# Shaping a minibinder against an integrase SAM-like domain protein

The binder covered a broad surface of its target, an integrase SAM-like N-terminal domain-containing protein. That surface combined helices bearing charged and aromatic side chains, a loop with exposed backbone, and neighbouring strands.

Target sequence: MKTIKQVLEEFLEVQKARLKPRTYSGYEYAIELFEDCLNGYACNSLGKEESELFDKLYDGEDKEFCEIFGPDKIGPYEIDEFLDYFMIRKVAGSKDFMKTVGRVMRKFVKWMKDAGYMDEEEYGISAEVVDELKDELPEVTELSDMIYNYIGDNPPGDVTETMDGYFTVIKTEPGKLWLGDYMGSEENIGPVIVSDEISSICKVGWTICLEMGRTGKGWEMMGSGNVYPG

Starting minibinder, 85 residues: MRRRPRRRGRGIVRIALGKVLRLLRDRGAEIVRVPFTVRNENGEITVEELIVYIDPKKQSEDEARNALYRALSDFFDDDTEIELI

Structure prediction before any mutation:
């Protein structure tokens, strides 16, 4: 039985044979990060027997998840967690790199099906996950850069009250956002003053890490972190 | 299933970004792994790792620095000192 690590190496060898070195390097880094994600998080989905096996081999033989389990553990859930959480929270990268990761993962799930490692049903669901997230991932990265730069250029004046945390976008208008508290206790925080460009790219349902201050204009952003889809 | 992060705590983070960029000028894009510690709201200290993708041929130093500050801000509150060297 092939391990996940062996399957990932097989994919990369196929790509190395056809790609120019710089393009291949992007594939290599994207797959390295996917392996990191699986090694760090995929064990959380194991049932009792497999969790005990994992613990035994990890503790006793220093083996990672991808050295223990086979490609049947790679499905839509693992791909979704990689693209909508790991690549945003654990990876600091450019919009262009996020595009590369999405493109690589799209090639990877198709190759998994063609190589016989993923059946048609699981491929269909996995491909849908990648197709949605490969577009969103660069967009949320771009928005987070725009917000960060906006704050640097537009520090608020005297603030009377502050909030910080994760906020879901409920509504946008040119230059204004309305947010809800991520935990759901407040649903209409706003207007939050932004640039026209920020409001135009921002999508309802995205979650933004922000620090905001109350001013005479409404809420003004004081600090920011990442933007998450959904 | 979509995971939702939480801000964690306080710390001092120093990262030698300028030195890393100089080392990478001739090698192209690379991953840099930055371990750090976070004190959570329960007072527990955890070890975290931020993975920084750097491409000196496609990013300015300012762009790389901004991406790194933004990513670290998800882990720390506004009382945390973040210093890029």
């Amino acid at each position: 039985m092939k391990t996940i690590k062996q399957v990932l190496e097989e994919f990369l060898e196929v790509q190395k044979a056809r790609l120019k070195p710089r393009t291949y390097s992007g594939y290599e880094y994207a797959i390295e990060l996917f392996e990191d994600c699986l090694n760090g998080y995929a064990c959380n989905s194991l049932g009792k027997e497999e969790s005990e096996l994992f613990d035994k081999l990890y503790d006793g033989e220093d083996k990672e998840f991808c050295e223990i389990f086979g490609p049947d553990k790679i499905g839509p859930y693992e791909i979704d967690e990689f693209l909508d959480y790991f690549m945003i929270r654990k990876v600091a990268g450019s919009k262009d790199f996020m595009k590369t990761v999405g493109r690589v993962m799209r090639k990877f799930v198709k190759w998994m099906k063609d190589a016989g490692y993923m059946d048609e049903e699981e491929y269909g669901i996995s491909a849908e996950v990648v197709d949605e997230l490969k577009d969103e991932l660069p967009e949320v990265t771009e928005l987070s850069d725009m917000i960060y730069n906006y704050i640097g250029d537009n520090p608020p004046g005297d603030v009377t009250e502050t909030m910080d945390g994760y906020f879901t976008v409920i509504k946008t208008e040119p230059g204004k956002l309305w947010l809800g508290d991520y935990m759901g206790s407040e649903e209409n925080i706003g207007p939050v003053i932004v640039s026209d460009e920020i409001s135009s790219i921002c999508k309802v349902g995205w979650t933004i890490c922000l620090e905001m201050g109350r001013t005479g204009k409404g809420w003004e952003m004081m600090g920011s972190g990442n933007v998450y889809p959904g | 299933m979509r995971r939702r992060p939480r801000r964690r705590g306080r710390g001092i983070v120093r990262i030698a970004l300028g030195k890393v960029l100089r080392l990478l000028r001739d090698r192209g894009a690379e991953i840099v792994r930055v371990p750090f510690t976070v004190r959570n709201e329960n007072g527990e200290i955890t070890v975290e790792e931020l993975i920084v993708y750097i491409d000196p041929k496609k990013q300015s130093e300012d762009e790389a620095r901004n991406a790194l500050y933004r990513a670290l801000s998800d882990f720390f509150d506004d009382d945390t000192e973040i210093e890029l060297i």

At the outset, the binder's third strand paired with the backbone of target Lys90 and Ala92. Its second helix lay against target Arg89, Tyr148 and Asn226, while its arginine-rich N-terminal loop reached target Glu81 and Asp84.

Every structure here was computed, and every gain, loss or tie was an estimate rather than a measurement. Each candidate was built from, and compared with, the working design, meaning the best binder up to that point.

## The second helix and the strands

The first candidate carried glutamate in place of Arg3, leucine in place of Glu49 and lysine in place of Asp74. It ranked far worse and was dropped. No reliable placement on the target emerged. Arg3 had formed a salt bridge with target Glu81, and Asp74 with target Arg89, so either charge reversal may have turned attraction into repulsion.

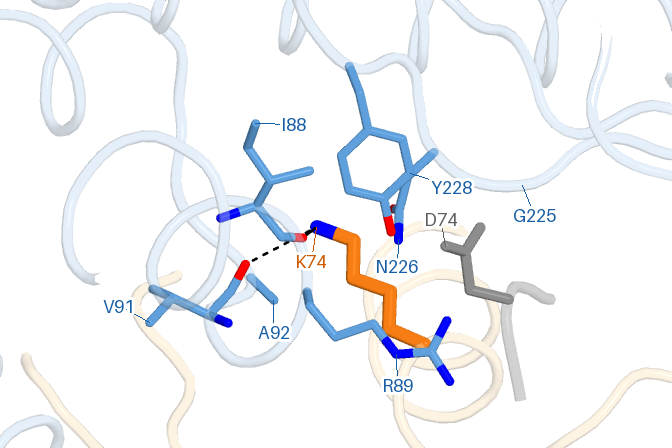
Lysine in place of Asp74 near target Arg89, Asn226 and Tyr228, with the old side chain gray, the new one orange and target residues blue. Throughout, dashed lines are the polar contacts of just the one model drawn; the description keeps to bonds found in a majority of the models.

Glycine in place of Glu30, with asparagine in place of Ala71, was predicted to be beneficial, and both were kept. Position 30 only grazed target Tyr29 either way. On the helix, Asn71 still rested against target Ala92, but its amide added hydrogen bonds to the backbone of target Ile88 and Val91, the likelier source of the gain.

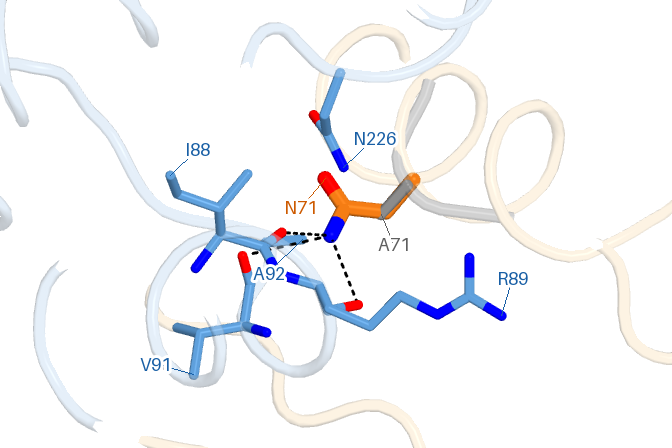
Asparagine in place of Ala71, beside target Ile88, Val91 and Ala92.

Next came leucine in place of Ile31, alanine in place of Tyr53, asparagine in place of Ala67 and glutamate in place of Asp77. This candidate ranked better and became the working design. On the second strand, Leu31 extended the packing from target Tyr29 to Glu32 and Leu33. Ala53 gave up target Tyr29 but preserved the strand pairing and the contact with target Phe97. Asn67 hydrogen-bonded to the backbone of target Gly93, while Glu77 hardly engaged. No single mutation could be credited.

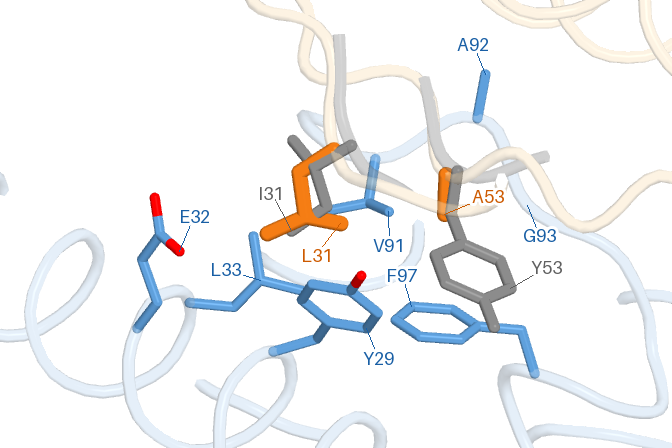
Alanine in place of Tyr53 and leucine in place of Ile31, with target Tyr29, Leu33 and Phe97.

Asparagine in place of Glu48 and leucine in place of Asp74 together ranked worse and were discarded. Asn48 lost the salt bridge to target Lys90. Leu74 could not replace aspartate's polar bonds to target Arg89, Asn226 and Tyr228, and lay against target Tyr148 and Gly225 as the binder shifted.

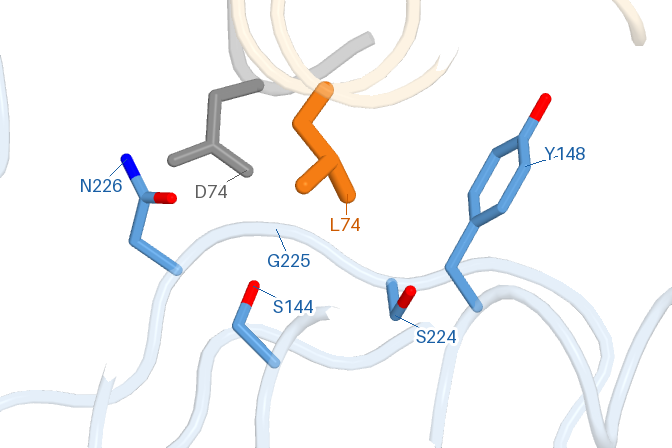
Leucine in place of Asp74, near target Tyr148 and Gly225.

## The loops and the central contacts

With glutamine in place of Arg4 and asparagine in place of Asp78, the prediction was neutral, and the working design stood. Gln4 leaned on target Tyr182 as arginine had. Asn78 exchanged a like-charge encounter with target Glu211 for a hydrogen bond, a tidier arrangement that brought no evident benefit.

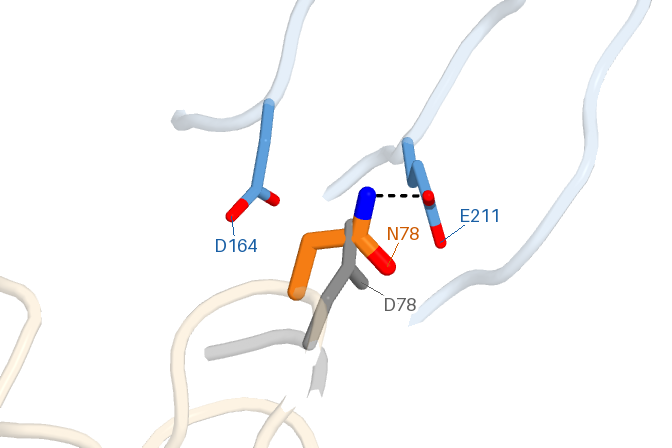
Asparagine in place of Asp78, with target Asp164 and Glu211.

Another candidate combined glutamine in place of Arg6, tyrosine in place of Leu31, methionine in place of Ile51 and tyrosine in place of Arg70. It was predicted to be strongly deleterious and was set aside. The modelled complex was too uncertain to interpret. Possible causes included disturbed packing by residues 31 and 51 on target Leu33, and removal of Arg70's salt bridge to target Asp145.

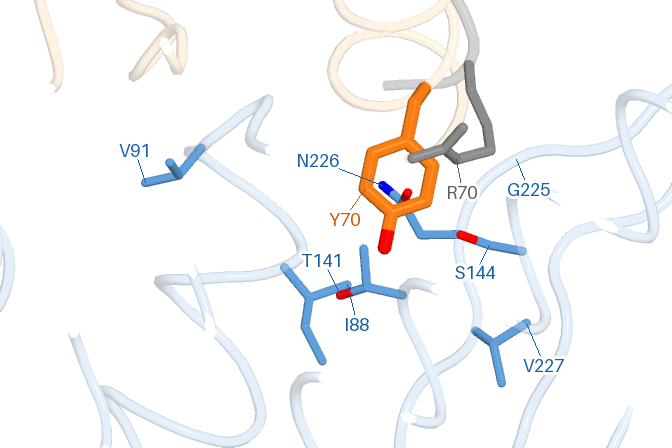
Tyrosine in place of Arg70, shown with target Thr141, Ser144 and Asn226.

Leucine in place of Gly30, tyrosine in place of Glu49 and histidine in place of Asp78 ranked far worse as a group, so none was kept. Leu30 settled against target Tyr29, Tyr49 retained a backbone hydrogen bond to target Lys90, and His78 found no lasting partner. Elsewhere, binder Asp74 stopped packing against target Tyr166. These modest changes did not explain so large a drop.

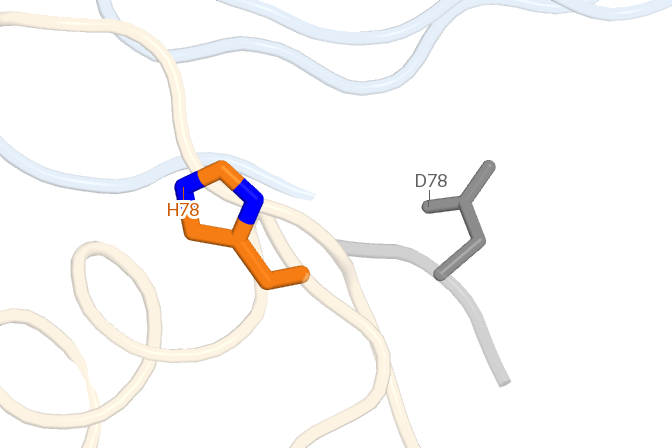
Histidine in place of Asp78, with no target residue near enough to draw.

Pairing tryptophan in place of Arg4 with tyrosine in place of Asn71 was predicted to be highly deleterious, and the pair was rejected. Both rings added packing, Trp4 notably against target Tyr166 and Tyr228. However, position 71 lost its hydrogen bond to the backbone of target Val91, and binder Arg3 left target Glu81. The extra packing apparently did not compensate.

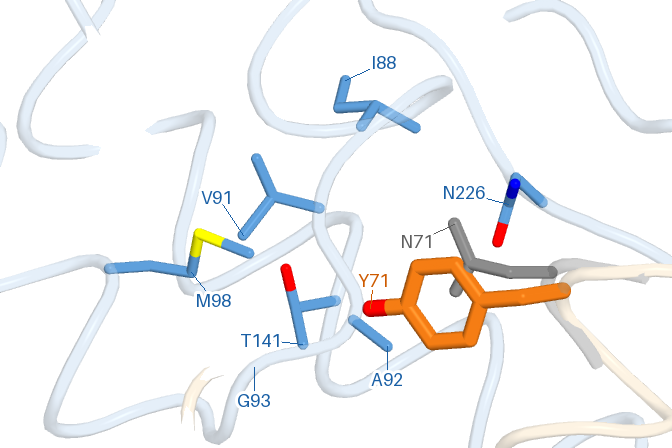
Tyrosine in place of Asn71, beside target Val91, Ala92 and Asn226.

The candidate with glutamate in place of Pro5 and tryptophan in place of Asp74 ranked worse and went no further. Pro5 had nestled among target Tyr85, Tyr166, Tyr182 and Tyr228, whereas Glu5 held no stable contact. The binder shifted, and Trp74 lay against target Tyr85 and Arg89 without aspartate's salt bridge or hydrogen bonds.

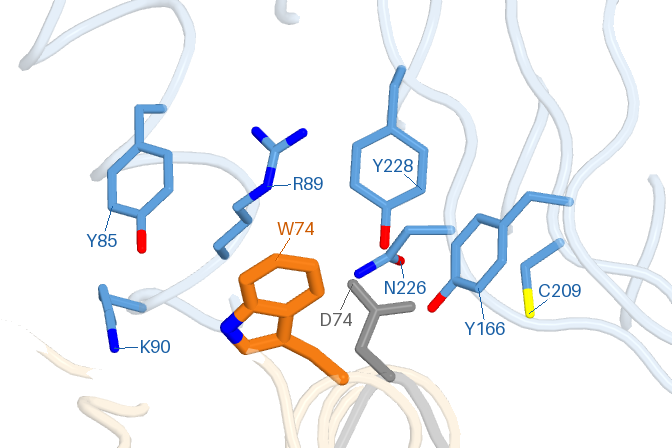
Tryptophan in place of Asp74, with target Tyr85, Arg89 and Tyr166.

Serine in place of Met1 and lysine in place of Asn71 were predicted to be neutral together and were not adopted. Ser1 surrendered packing against target Asp84 and Tyr228. Lys71 donated hydrogen bonds to the backbone of target Ile88 and Val91, suggesting that a flexible donor could stand in for asparagine.

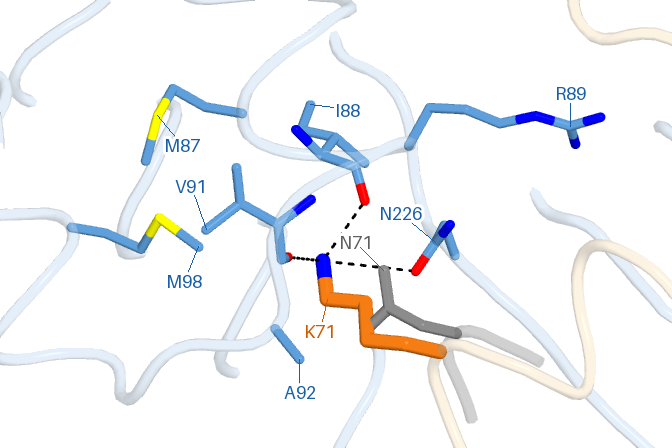
Lysine in place of Asn71, near target Ile88, Val91 and Asn226.

Methionine in place of Arg3 was then combined with alanine in place of Gly30, proline in place of Glu48 and leucine in place of Ala53. The set ranked far worse and was dropped. It yielded no trustworthy bound arrangement. Salt bridges to target Glu81 and Lys90 were no longer possible from positions 3 and 48, and proline may have distorted the third strand.

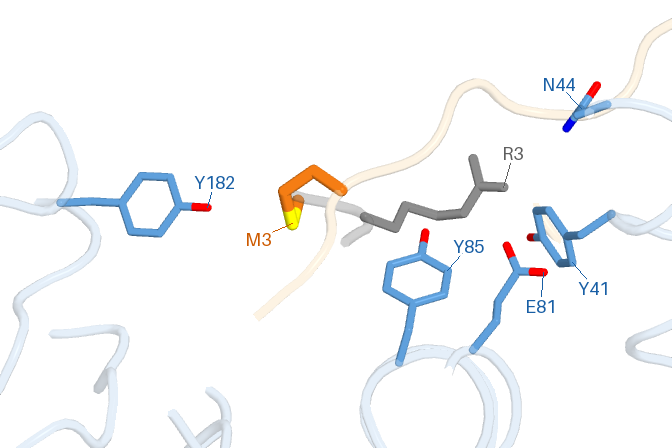
Methionine in place of Arg3, with target Tyr41, Glu81 and Tyr85.

## The target's helices and the flanking contacts

Isoleucine in place of Arg3, tryptophan in place of Ala53 and threonine in place of Arg70 were jointly predicted to be deleterious, leaving the working design unchanged. Ile3 moved onto target Tyr166 and Tyr228, which binder Pro5 vacated, and Trp53 reached target Tyr29. The short Thr70 touched only target Gly225, giving up arginine's reach to target Ser144, Asp145 and Tyr148.

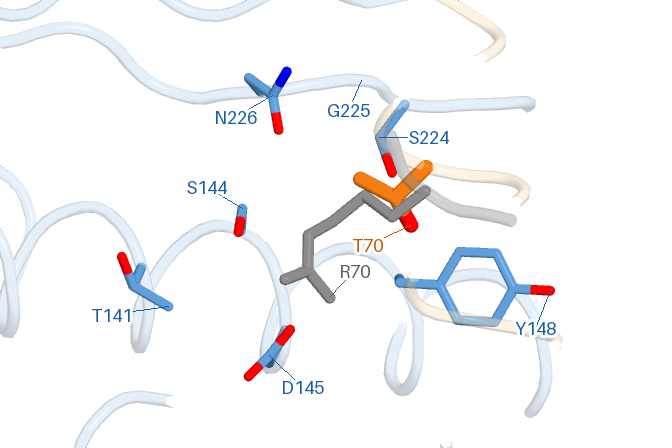
Threonine in place of Arg70, with target Ser144, Asp145 and Gly225.

A candidate bearing arginine in place of both Ala29 and Asn66 ranked better and became the working design. Arg29 hydrogen-bonded to target Ser25 and the backbone of target Arg22, despite the neighbouring positive charge. Arg66 added a salt bridge to target Asp145 and a hydrogen bond to target Asn149. These gains apparently outweighed binder Arg3's loss of target Tyr41, Glu81 and Tyr85.

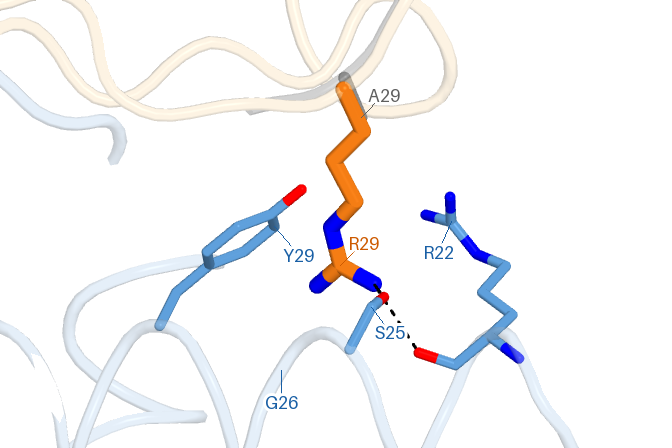
Arginine in place of Ala29, beside target Arg22, Ser25 and Tyr29.

Glutamine in place of Arg70, with methionine in place of Phe76, ranked worse and was not retained. Gln70 hydrogen-bonded to target Ser144 and Ser224 but lacked the charge to pair with target Asp145. Position 76 made no sustained target contact in either form, so an effect within the binder was also possible.

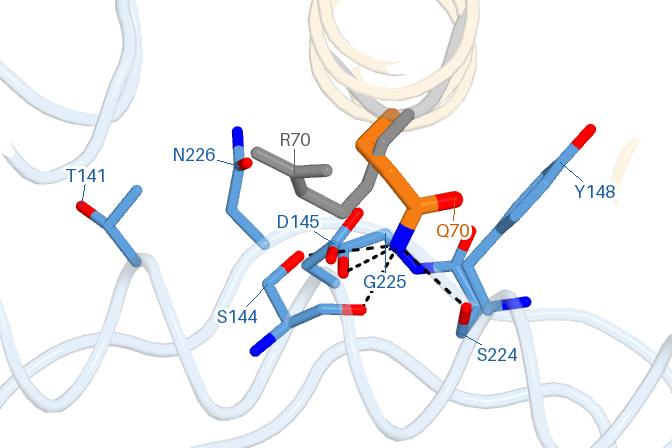
Glutamine in place of Arg70, with target Ser144, Asp145 and Ser224.

The next candidate had tryptophan in place of Arg8, tyrosine in place of Arg29, aspartate in place of Leu50 and valine in place of Ala53. It was predicted to be severely deleterious and was rejected. The binder docked differently, with Tyr29 and Val53 meeting the target's Pro76 and Tyr77. Arg8's salt bridge to target Asp164 vanished, as did Leu50's packing along target Lys90 to Ala92, which may have supported the strand pairing.

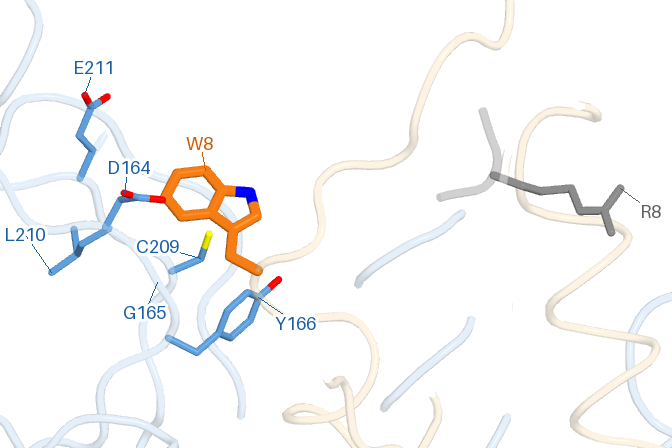
Tryptophan in place of Arg8, with target Asp164, Tyr166 and Cys209.

## Along the second helix

Valine in place of Ala64, phenylalanine in place of Arg65 and tyrosine in place of Phe75 were predicted to be beneficial together and were carried forward. Positions 64 and 65 stayed clear of the interface. Tyr75 kept its ring against target Arg89 and added hydrogen bonds to that residue's backbone and to target Lys90. Its hydroxyl was a plausible contributor, although binder Arg3 also regained target Glu81.

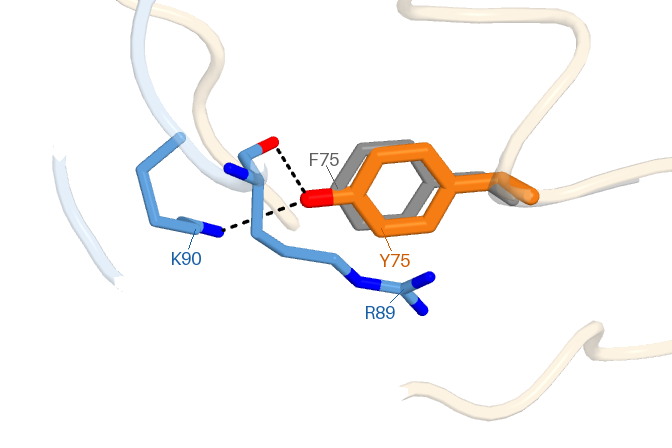
Tyrosine in place of Phe75, beside target Arg89 and Lys90.

For isoleucine in place of Leu68 with glutamine in place of Arg70, the prediction was neutral, and neither was kept. Both residues at position 68 merely brushed target Ala92. Gln70 again lost the salt bridge to target Asp145 while bonding to target Ser224 and Gly225, so that bridge seemed dispensable in this setting.

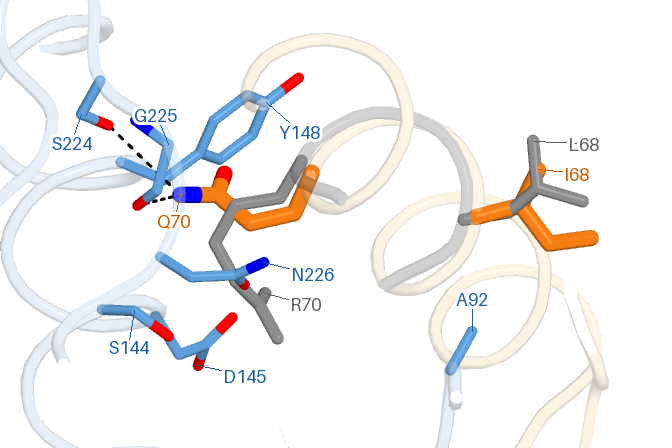
Glutamine in place of Arg70 and isoleucine in place of Leu68, with target Ala92, Asp145 and Gly225.

Glutamate in place of Lys57, isoleucine in place of Leu68 and alanine in place of Ser73 ranked about level with the working design, which stood. Glu57 turned a like-charge contact with target Arg22 into a salt bridge, to no evident advantage. Positions 68 and 73 remained at the fringe of contact.

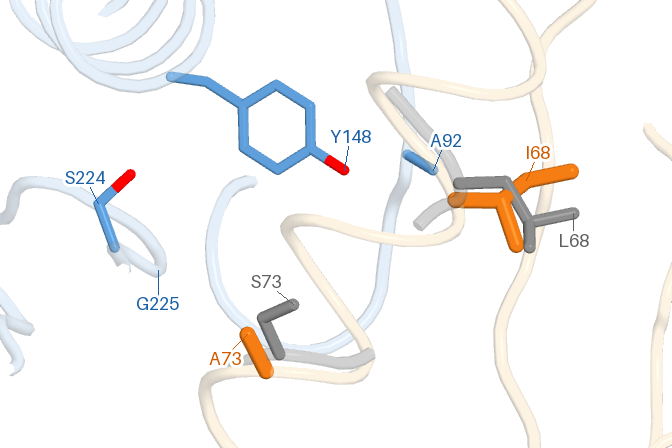
Alanine in place of Ser73 and isoleucine in place of Leu68, near target Ala92, Ser224 and Gly225.

## The whole interface

The best design overall was the candidate that introduced Val64, Phe65 and Tyr75. It also carried Arg29, Gly30, Leu31, Ala53, Arg66, Asn67, Asn71 and Glu77, and ranked far better than the starting binder, with a confidently predicted interface.

Final sequence: MRRRPRRRGRGIVRIALGKVLRLLRDRGRGLVRVPFTVRNENGEITVEELIVAIDPKKQSEDEVFRNLYRNLSDYFEDDTEIELI

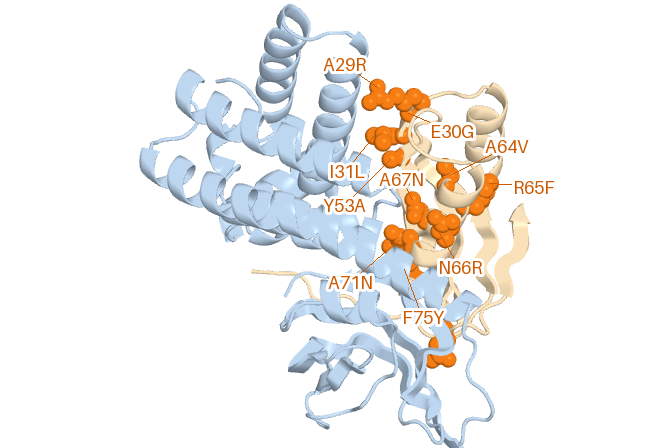
The final complex, with the target pale blue, the binder pale orange and side chains that differed from the start as orange spheres.

Because mutations always came in groups, preferences at single positions remained inferences. The predictions favored a polar face on the binder's second helix: aspartate at 74 beside target Arg89, hydrogen-bond donors at 67 and 71 for exposed target backbone, and tyrosine at 75. Arginine at 66 and 70 suited target Asp145, although glutamine at 70 was tolerated in one setting.

They also favored a third strand paired with target Lys90 and Ala92, supported by binder Glu48, aliphatic side chains at 31, 50 and 51, and alanine at 53. At the edges, binder Arg29 suited the helix around target Ser25, and binder Pro5 suited the target's tyrosine cluster.

The changes to avoid, judging by the lower-ranked combinations, were removing the carboxylate at binder position 74 or 48, putting aromatic rings at 70 or 71, placing acids at 5 or 50, and replacing Arg3. Relieving like-charge contacts at 57 or 78 offered no predicted gain.